# Stepwise substitutions in a minibinder against a DUF4183 domain

The binder covered a β-sheet face and the neighbouring loops of a DUF4183 domain-containing protein from Bacillaceae. This surface mixed hydrophobic side chains with small polar ones. The binder had 67 residues, with a helix and three strands.

Target sequence: MRKSRFIQNGINYAPLLPPKGCQNIYPYLTPEKTTSILKTSTYQYVAFSDGLKRMFTNGDGSNEYSTSGIFSPDNVSYMNLFINAMLQPPFLYSVREGVLTLTSSDIPPAGTPIILQFVIIHQE

Starting binder: GESIEEKIVRIAVEYLKKHPDKNPKVFEFPFKDYPNVQFQVIKDKSGDYFLLIQTPDGKKFAVKLKQ

All structures and binding effects were predicted from computer models, and none was measured. Substitutions refer to the binder, and each step was applied to the current lead, the best design up to that point.

## 1. E6F/E28Q/Q40K/L52V

Helix residue Glu6 lay against target Ile37, and strand residue Leu52 against target Ile121. Gln40 made only glancing contacts, and Glu28 had no stable partner. Compared with the starting design, the variant showed a large loss of predicted affinity. No reliable pose emerged, so the cause could not be located.

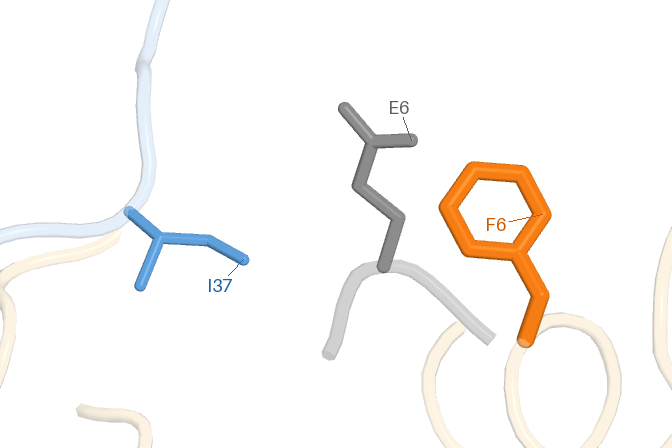
E6F beside target Ile37, with the variant overlaid on the earlier pose (old side chain gray, new orange, target residues blue). Dashes in these pictures mark polar contacts in a single prediction; the description keeps to bonds found in a majority of the models.

## 2. P24N/E28I

Loop residue Pro24 rested on target Gln23 and Tyr26, while Glu28 was unengaged. The variant's affinity was estimated to be higher than that of the current lead, and both substitutions were kept. Neither new side chain made a steady contact, but binder Gln40 gained a hydrogen bond to target Asn80. The benefit may have been indirect, through loop shape.

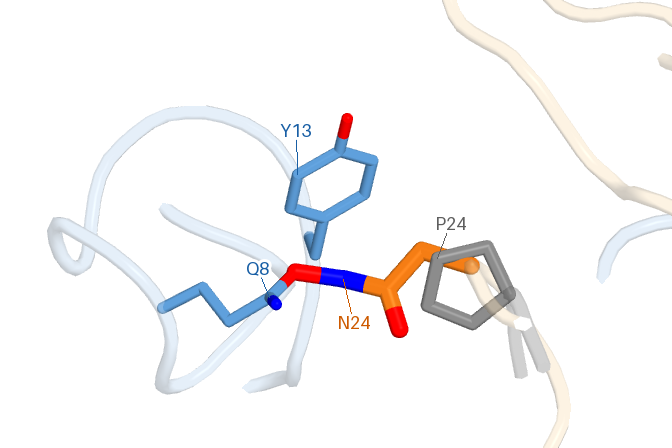
P24N with target Gln8 and Tyr13, the old binder overlaid on the new pose.

## 3. I42Y/K43Q/F61R/K66Y

In the first strand, Ile42 contacted target Tyr78 and Lys43 grazed it. Phe61 covered target Ile37, and Lys66 met target Thr30 and Glu32. Predicted affinity fell sharply relative to the current lead. The variant could not be placed with confidence; putting a charge beside hydrophobic Ile37 was one possible cause.

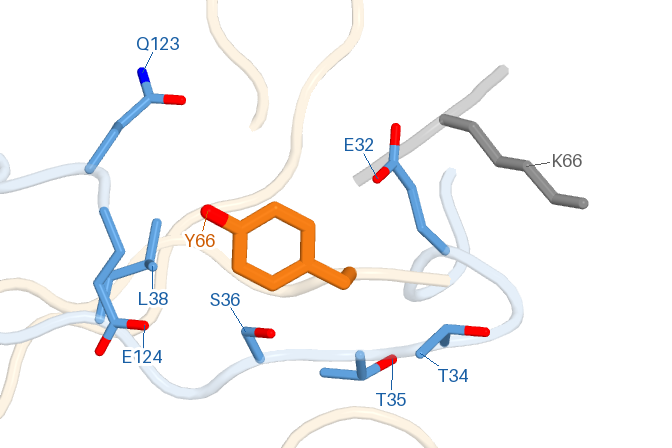
K66Y near target Glu32, Thr35 and Leu38, the variant overlaid on the earlier pose.

## 4. D21E/V26H/K43R/K60S

Asp21 had no partner, Val26 and Lys43 brushed target Leu87 and Tyr78 respectively, and Lys60 lay on target Thr42. The variant was predicted to outbind the current lead and replaced it. Ser60 hydrogen-bonded to target Thr40 through both backbone and side chain, and His26 reached target Phe82. Binder Gln54 gained a hydrogen bond to target Gln117, while binder Leu52 left target Ile121. A small hydroxyl plausibly suited the threonine-bearing strand, although its effect was not isolated.

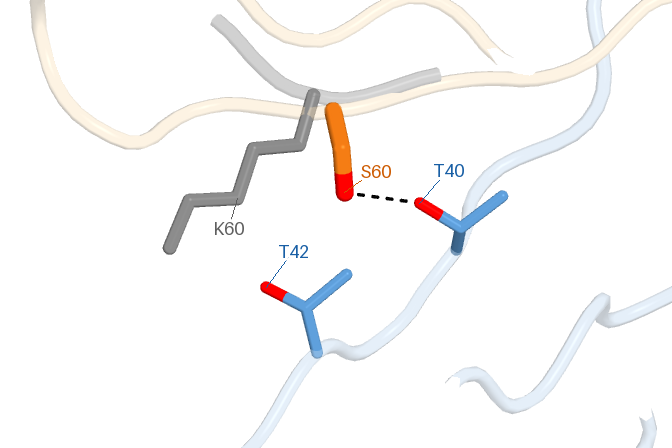
K60S beside target Thr40 and Thr42.

## 5. P20G/E21K/H26V/R43K

Pro20 and Glu21 skimmed target Tyr26, His26 contacted target Phe82, and Arg43 grazed target Tyr78. The variant showed essentially no change in predicted affinity, and the current lead was retained. In a shifted pose, Lys21 met target Cys22 and binder Val41 met target Tyr26. Positions 26 and 43 had reverted without net cost, which hinted that Ser60 mattered in step 4, though the new contacts could have masked a loss.

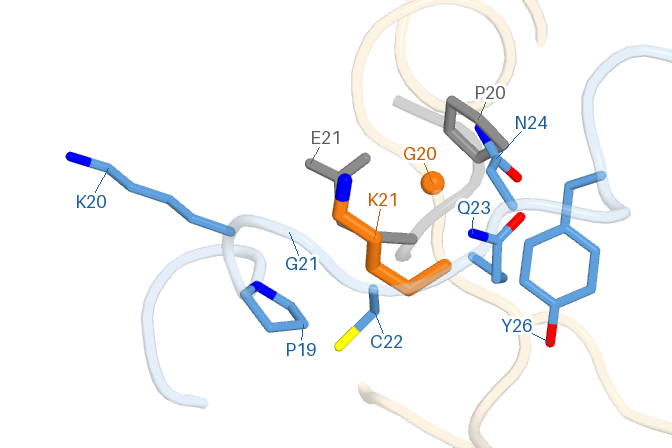
E21K and P20G along target Pro19 to Tyr26, the old binder overlaid on the new pose.

## 6. E6K/K17E/S60Q/A62W

Helix residues Glu6 and Lys17 lightly touched target Ile37 and Thr30 respectively. Ser60 bonded to target Thr40, while Ala62 paired with the backbone of target Leu38 and sat against target Ile121. The variant's affinity was estimated to be far below that of the current lead. No dependable pose was obtained. Larger side chains at 60 and 62 may have crowded the paired strands.

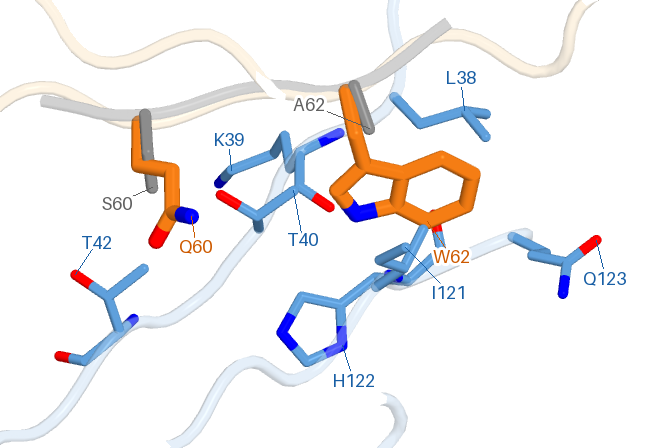
A62W and S60Q near target Leu38, Thr40 and Ile121, the variant overlaid on the earlier pose.

## 7. N23F/K64F

Asn23 hydrogen-bonded to the backbone of target Pro27, and Lys64 engaged target Glu32 through backbone bonding and packing. Predicted affinity decreased, so the current lead stood. The pose moved: Phe23 lay on target Leu29, Phe64 made only faint contacts, and binder Phe61 lost its backbone bond to target Thr40. Aromatic rings apparently compensated poorly for the polar interactions.

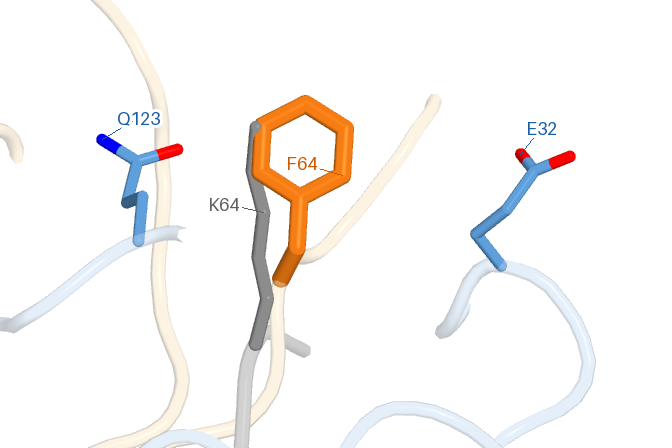
K64F with target Glu32 and Gln123.

## 8. N24Y/Y49W

Asn24 was unengaged, and Tyr49 in the second strand rested on target Leu29. The variant was predicted to match the current lead and was not adopted. Trp49 kept the Leu29 contact and Tyr24 reached target Tyr26, but binder Val63 lost target Ile37. Either aromatic seemed acceptable at 49.

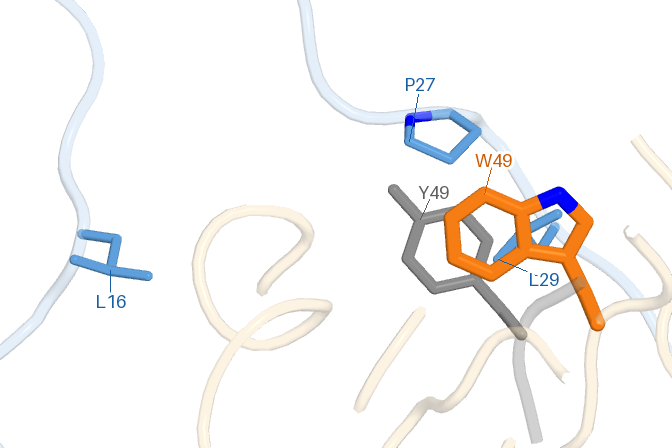
Y49W with target Leu16, Pro27 and Leu29.

## 9. V13L/F31I

Helix residue Val13 contacted target Pro31, whereas loop residue Phe31 had no lasting target contact. The variant showed a gain in predicted affinity and became the current lead. Leu13 still met target Pro31 and Ile31 remained unengaged, while binder Val63 and Leu65 lost target Ile37 and Pro31 respectively. The contacts did not explain the gain.

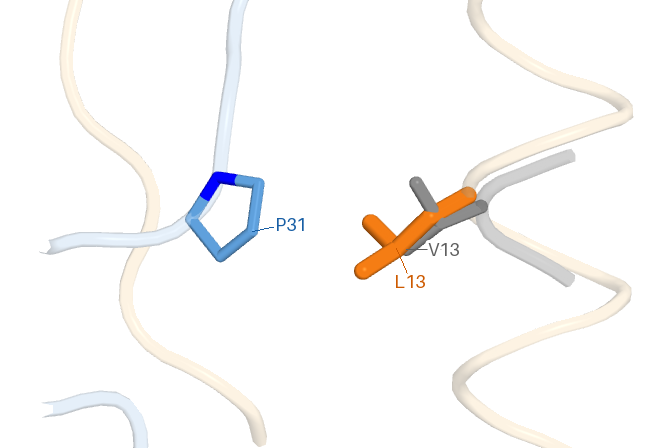
V13L beside target Pro31.

## 10. P20K/S60I

Pro20 grazed target Tyr26, and Ser60 made two hydrogen bonds to target Thr40. Affinity was estimated to be much lower than that of the current lead. Lys20 found no partner. Ile60 kept the backbone bond and lay across target Thr40 and Thr42, but the pose shifted, separating binder Leu13 from target Pro31. Losing the hydroxyl or adding bulk at 60 may have contributed.

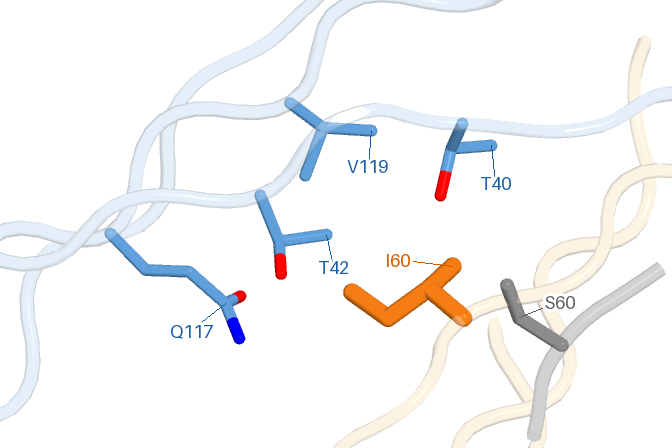
S60I with target Thr40, Thr42, Gln117 and Val119, the old binder overlaid on the new pose.

## 11. K25Y/H26I/I28V/Q54L

In the current lead, the Lys25 backbone bonded to target Tyr78. His26 contacted target Leu87 and Pro90 and bonded to the backbone of target Gln88. Ile28 now covered target Phe82 and Leu87, and Gln54 bonded to target Gln117. Predicted affinity dropped steeply. In an altered pose, Tyr25 met target Leu16, Ile26 took over the Phe82 and Leu87 patch, and Val28 disengaged. All three hydrogen bonds disappeared, a likely source of the loss.

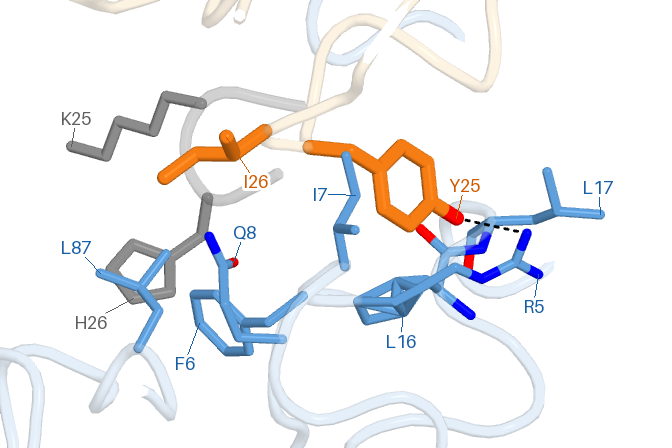
H26I and K25Y near target Leu16, Leu17 and Leu87, the old binder overlaid on the new pose.

## 12. P20G/E21D/H26P/S60T

Pro20 and Glu21 bordered target Tyr26, His26 lay by target Leu87 and Pro90, and Ser60 bonded to target Thr40. The variant was predicted to underperform the current lead by a wide margin. The binder moved, bringing Asp21 to target Cys22 and Pro26 to target Tyr78. Thr60 lacked the side-chain hydrogen bond despite its hydroxyl. Its branching may have fitted poorly, or proline may have distorted the loop.

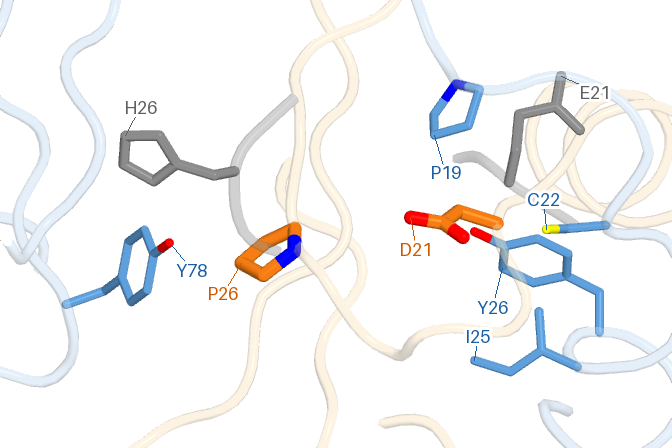
H26P and E21D near target Cys22, Tyr26 and Tyr78, the old binder overlaid on the new pose.

## 13. V9A/N23S/S46N/D48E

Helix residue Val9 contacted target Ile37, and Asn23 engaged target Pro27 and Leu29. Ser46 and Asp48 had no partners. The variant showed a gain in predicted affinity and was carried forward. Ala9 and Ser23 touched the target only lightly, but Glu48 hydrogen-bonded to target Gln123. Binder Glu5 and Glu6 settled against target Ile37, and binder Asp44 against target Ser77. Glutamate's longer reach and a closer helix approach may both have helped.

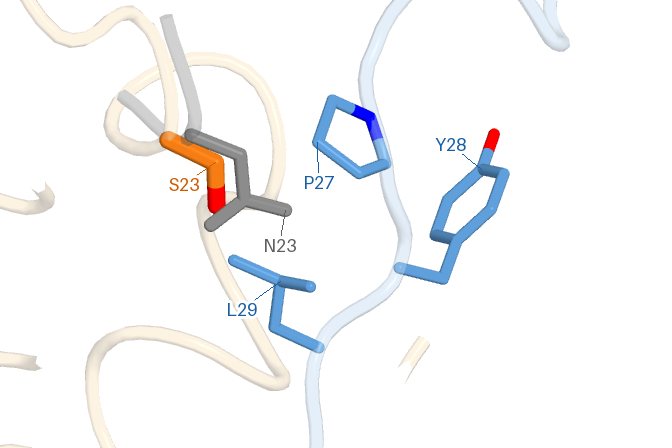
N23S with target Pro27, Tyr28 and Leu29.

## 14. H26P/Q40L/S60L/A62K

His26 rested on target Pro90. Gln40, Ser60 and the Ala62 backbone bonded to target Asn80, Thr40 and Leu38 respectively. Affinity was estimated to be far lower than that of the current lead. No credible pose was found. Leucine could not form side-chain hydrogen bonds, and lysine probably fitted badly against target Ile121.

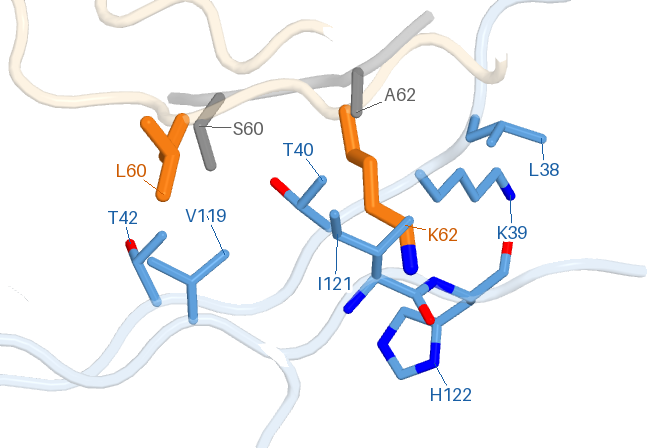
S60L and A62K near target Leu38, Thr40 and Ile121, the variant overlaid on the earlier pose.

## 15. K25R/F50I/L52F/L65P

The Lys25 backbone bonded to target Tyr78. Phe50 spanned target Leu38, Ile121 and Gln123, Leu52 met target Val119, and Leu65 lay on target Leu29 and Thr30. Predicted affinity decreased greatly, and the pose was uncertain. Proline may have broken the third strand, or the reshaped hydrophobic pair may have mismatched the sheet.

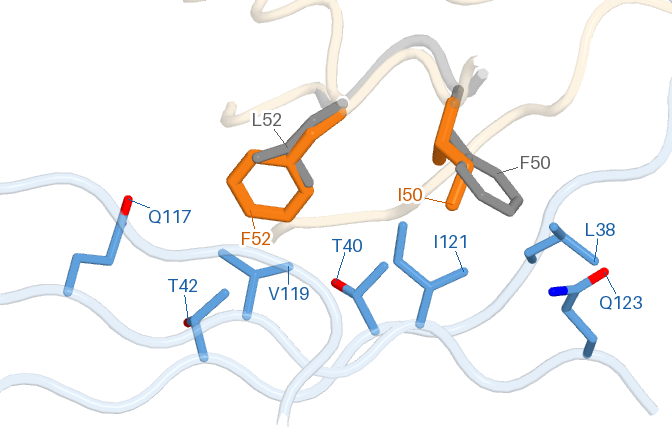
L52F and F50I near target Leu38, Val119 and Ile121, the variant overlaid on the earlier pose.

## 16. L13F/K45N/F61Q/K64G

Leu13 contacted target Pro31, Lys45 engaged target Asp74 and Val76, and Phe61 met target Ile37 and Thr40. Lys64 formed a salt bridge with target Glu32. The variant was predicted to bind far more weakly than the current lead. Phe13 kept its contact, but Asn45 left Asp74, Gln61 lacked the Thr40 backbone bond, and Gly64 abolished the salt bridge. Removing two lysines beside acidic residues was a plausible cause.

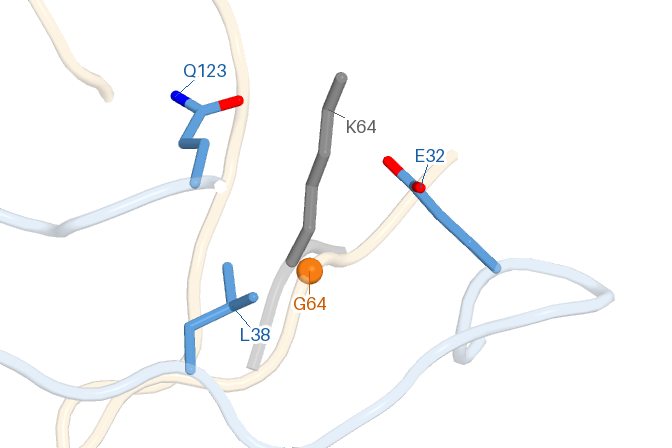
K64G with target Glu32, Leu38 and Gln123.

## The final design and what the predictions favored

The best design came from step 13 and also carried the substitutions of steps 2, 4 and 9. It ranked far above the start in predicted affinity, with a confidently modelled interface.

Final binder: GESIEEKIARIALEYLKKHPEKSNKHFIFPIKDYPNVQFQVIRDKNGEYFLLIQTPDGKSFAVKLKQ

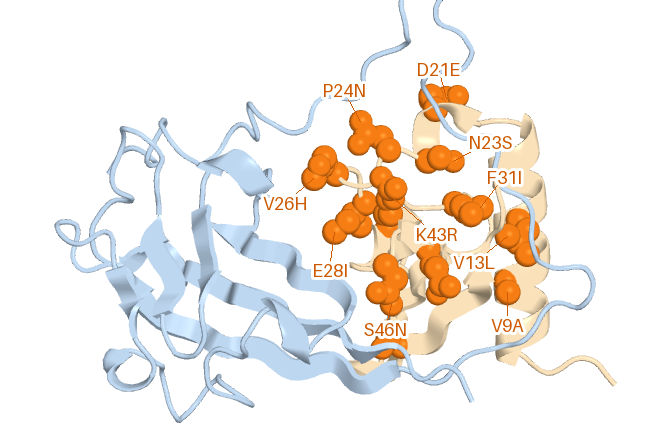
The final complex, with the target pale blue, the binder pale orange and side chains that differ from the start as orange spheres.

Because substitutions came in groups, preferences at single positions remained inferences. The predictions favored a third binder strand bonded to target Thr30, Leu38 and Thr40, with a small hydroxyl-bearing serine at 60 and a compact alanine at 62. Hydrophobic side chains suited the patches around it: binder Phe50 and Leu52 on target Leu38, Ile121 and Val119, Phe61 on target Ile37, and Leu13 on target Pro31. Binder Leu65 and an aromatic at 49 covered target Leu29, Ile42 met target Tyr78, and Ile28 met target Phe82 and Leu87.

Favored polar contacts joined binder Gln40, Glu48 and Gln54 to target Asn80, Gln123 and Gln117 respectively, and placed binder Lys45 and Lys64 beside target Asp74 and Glu32. The predictions disfavored variants that enlarged positions 60 or 62, replaced Phe61 or Lys64, put proline at 26 or 65, or exchanged the hydrogen-bonding glutamines for leucine.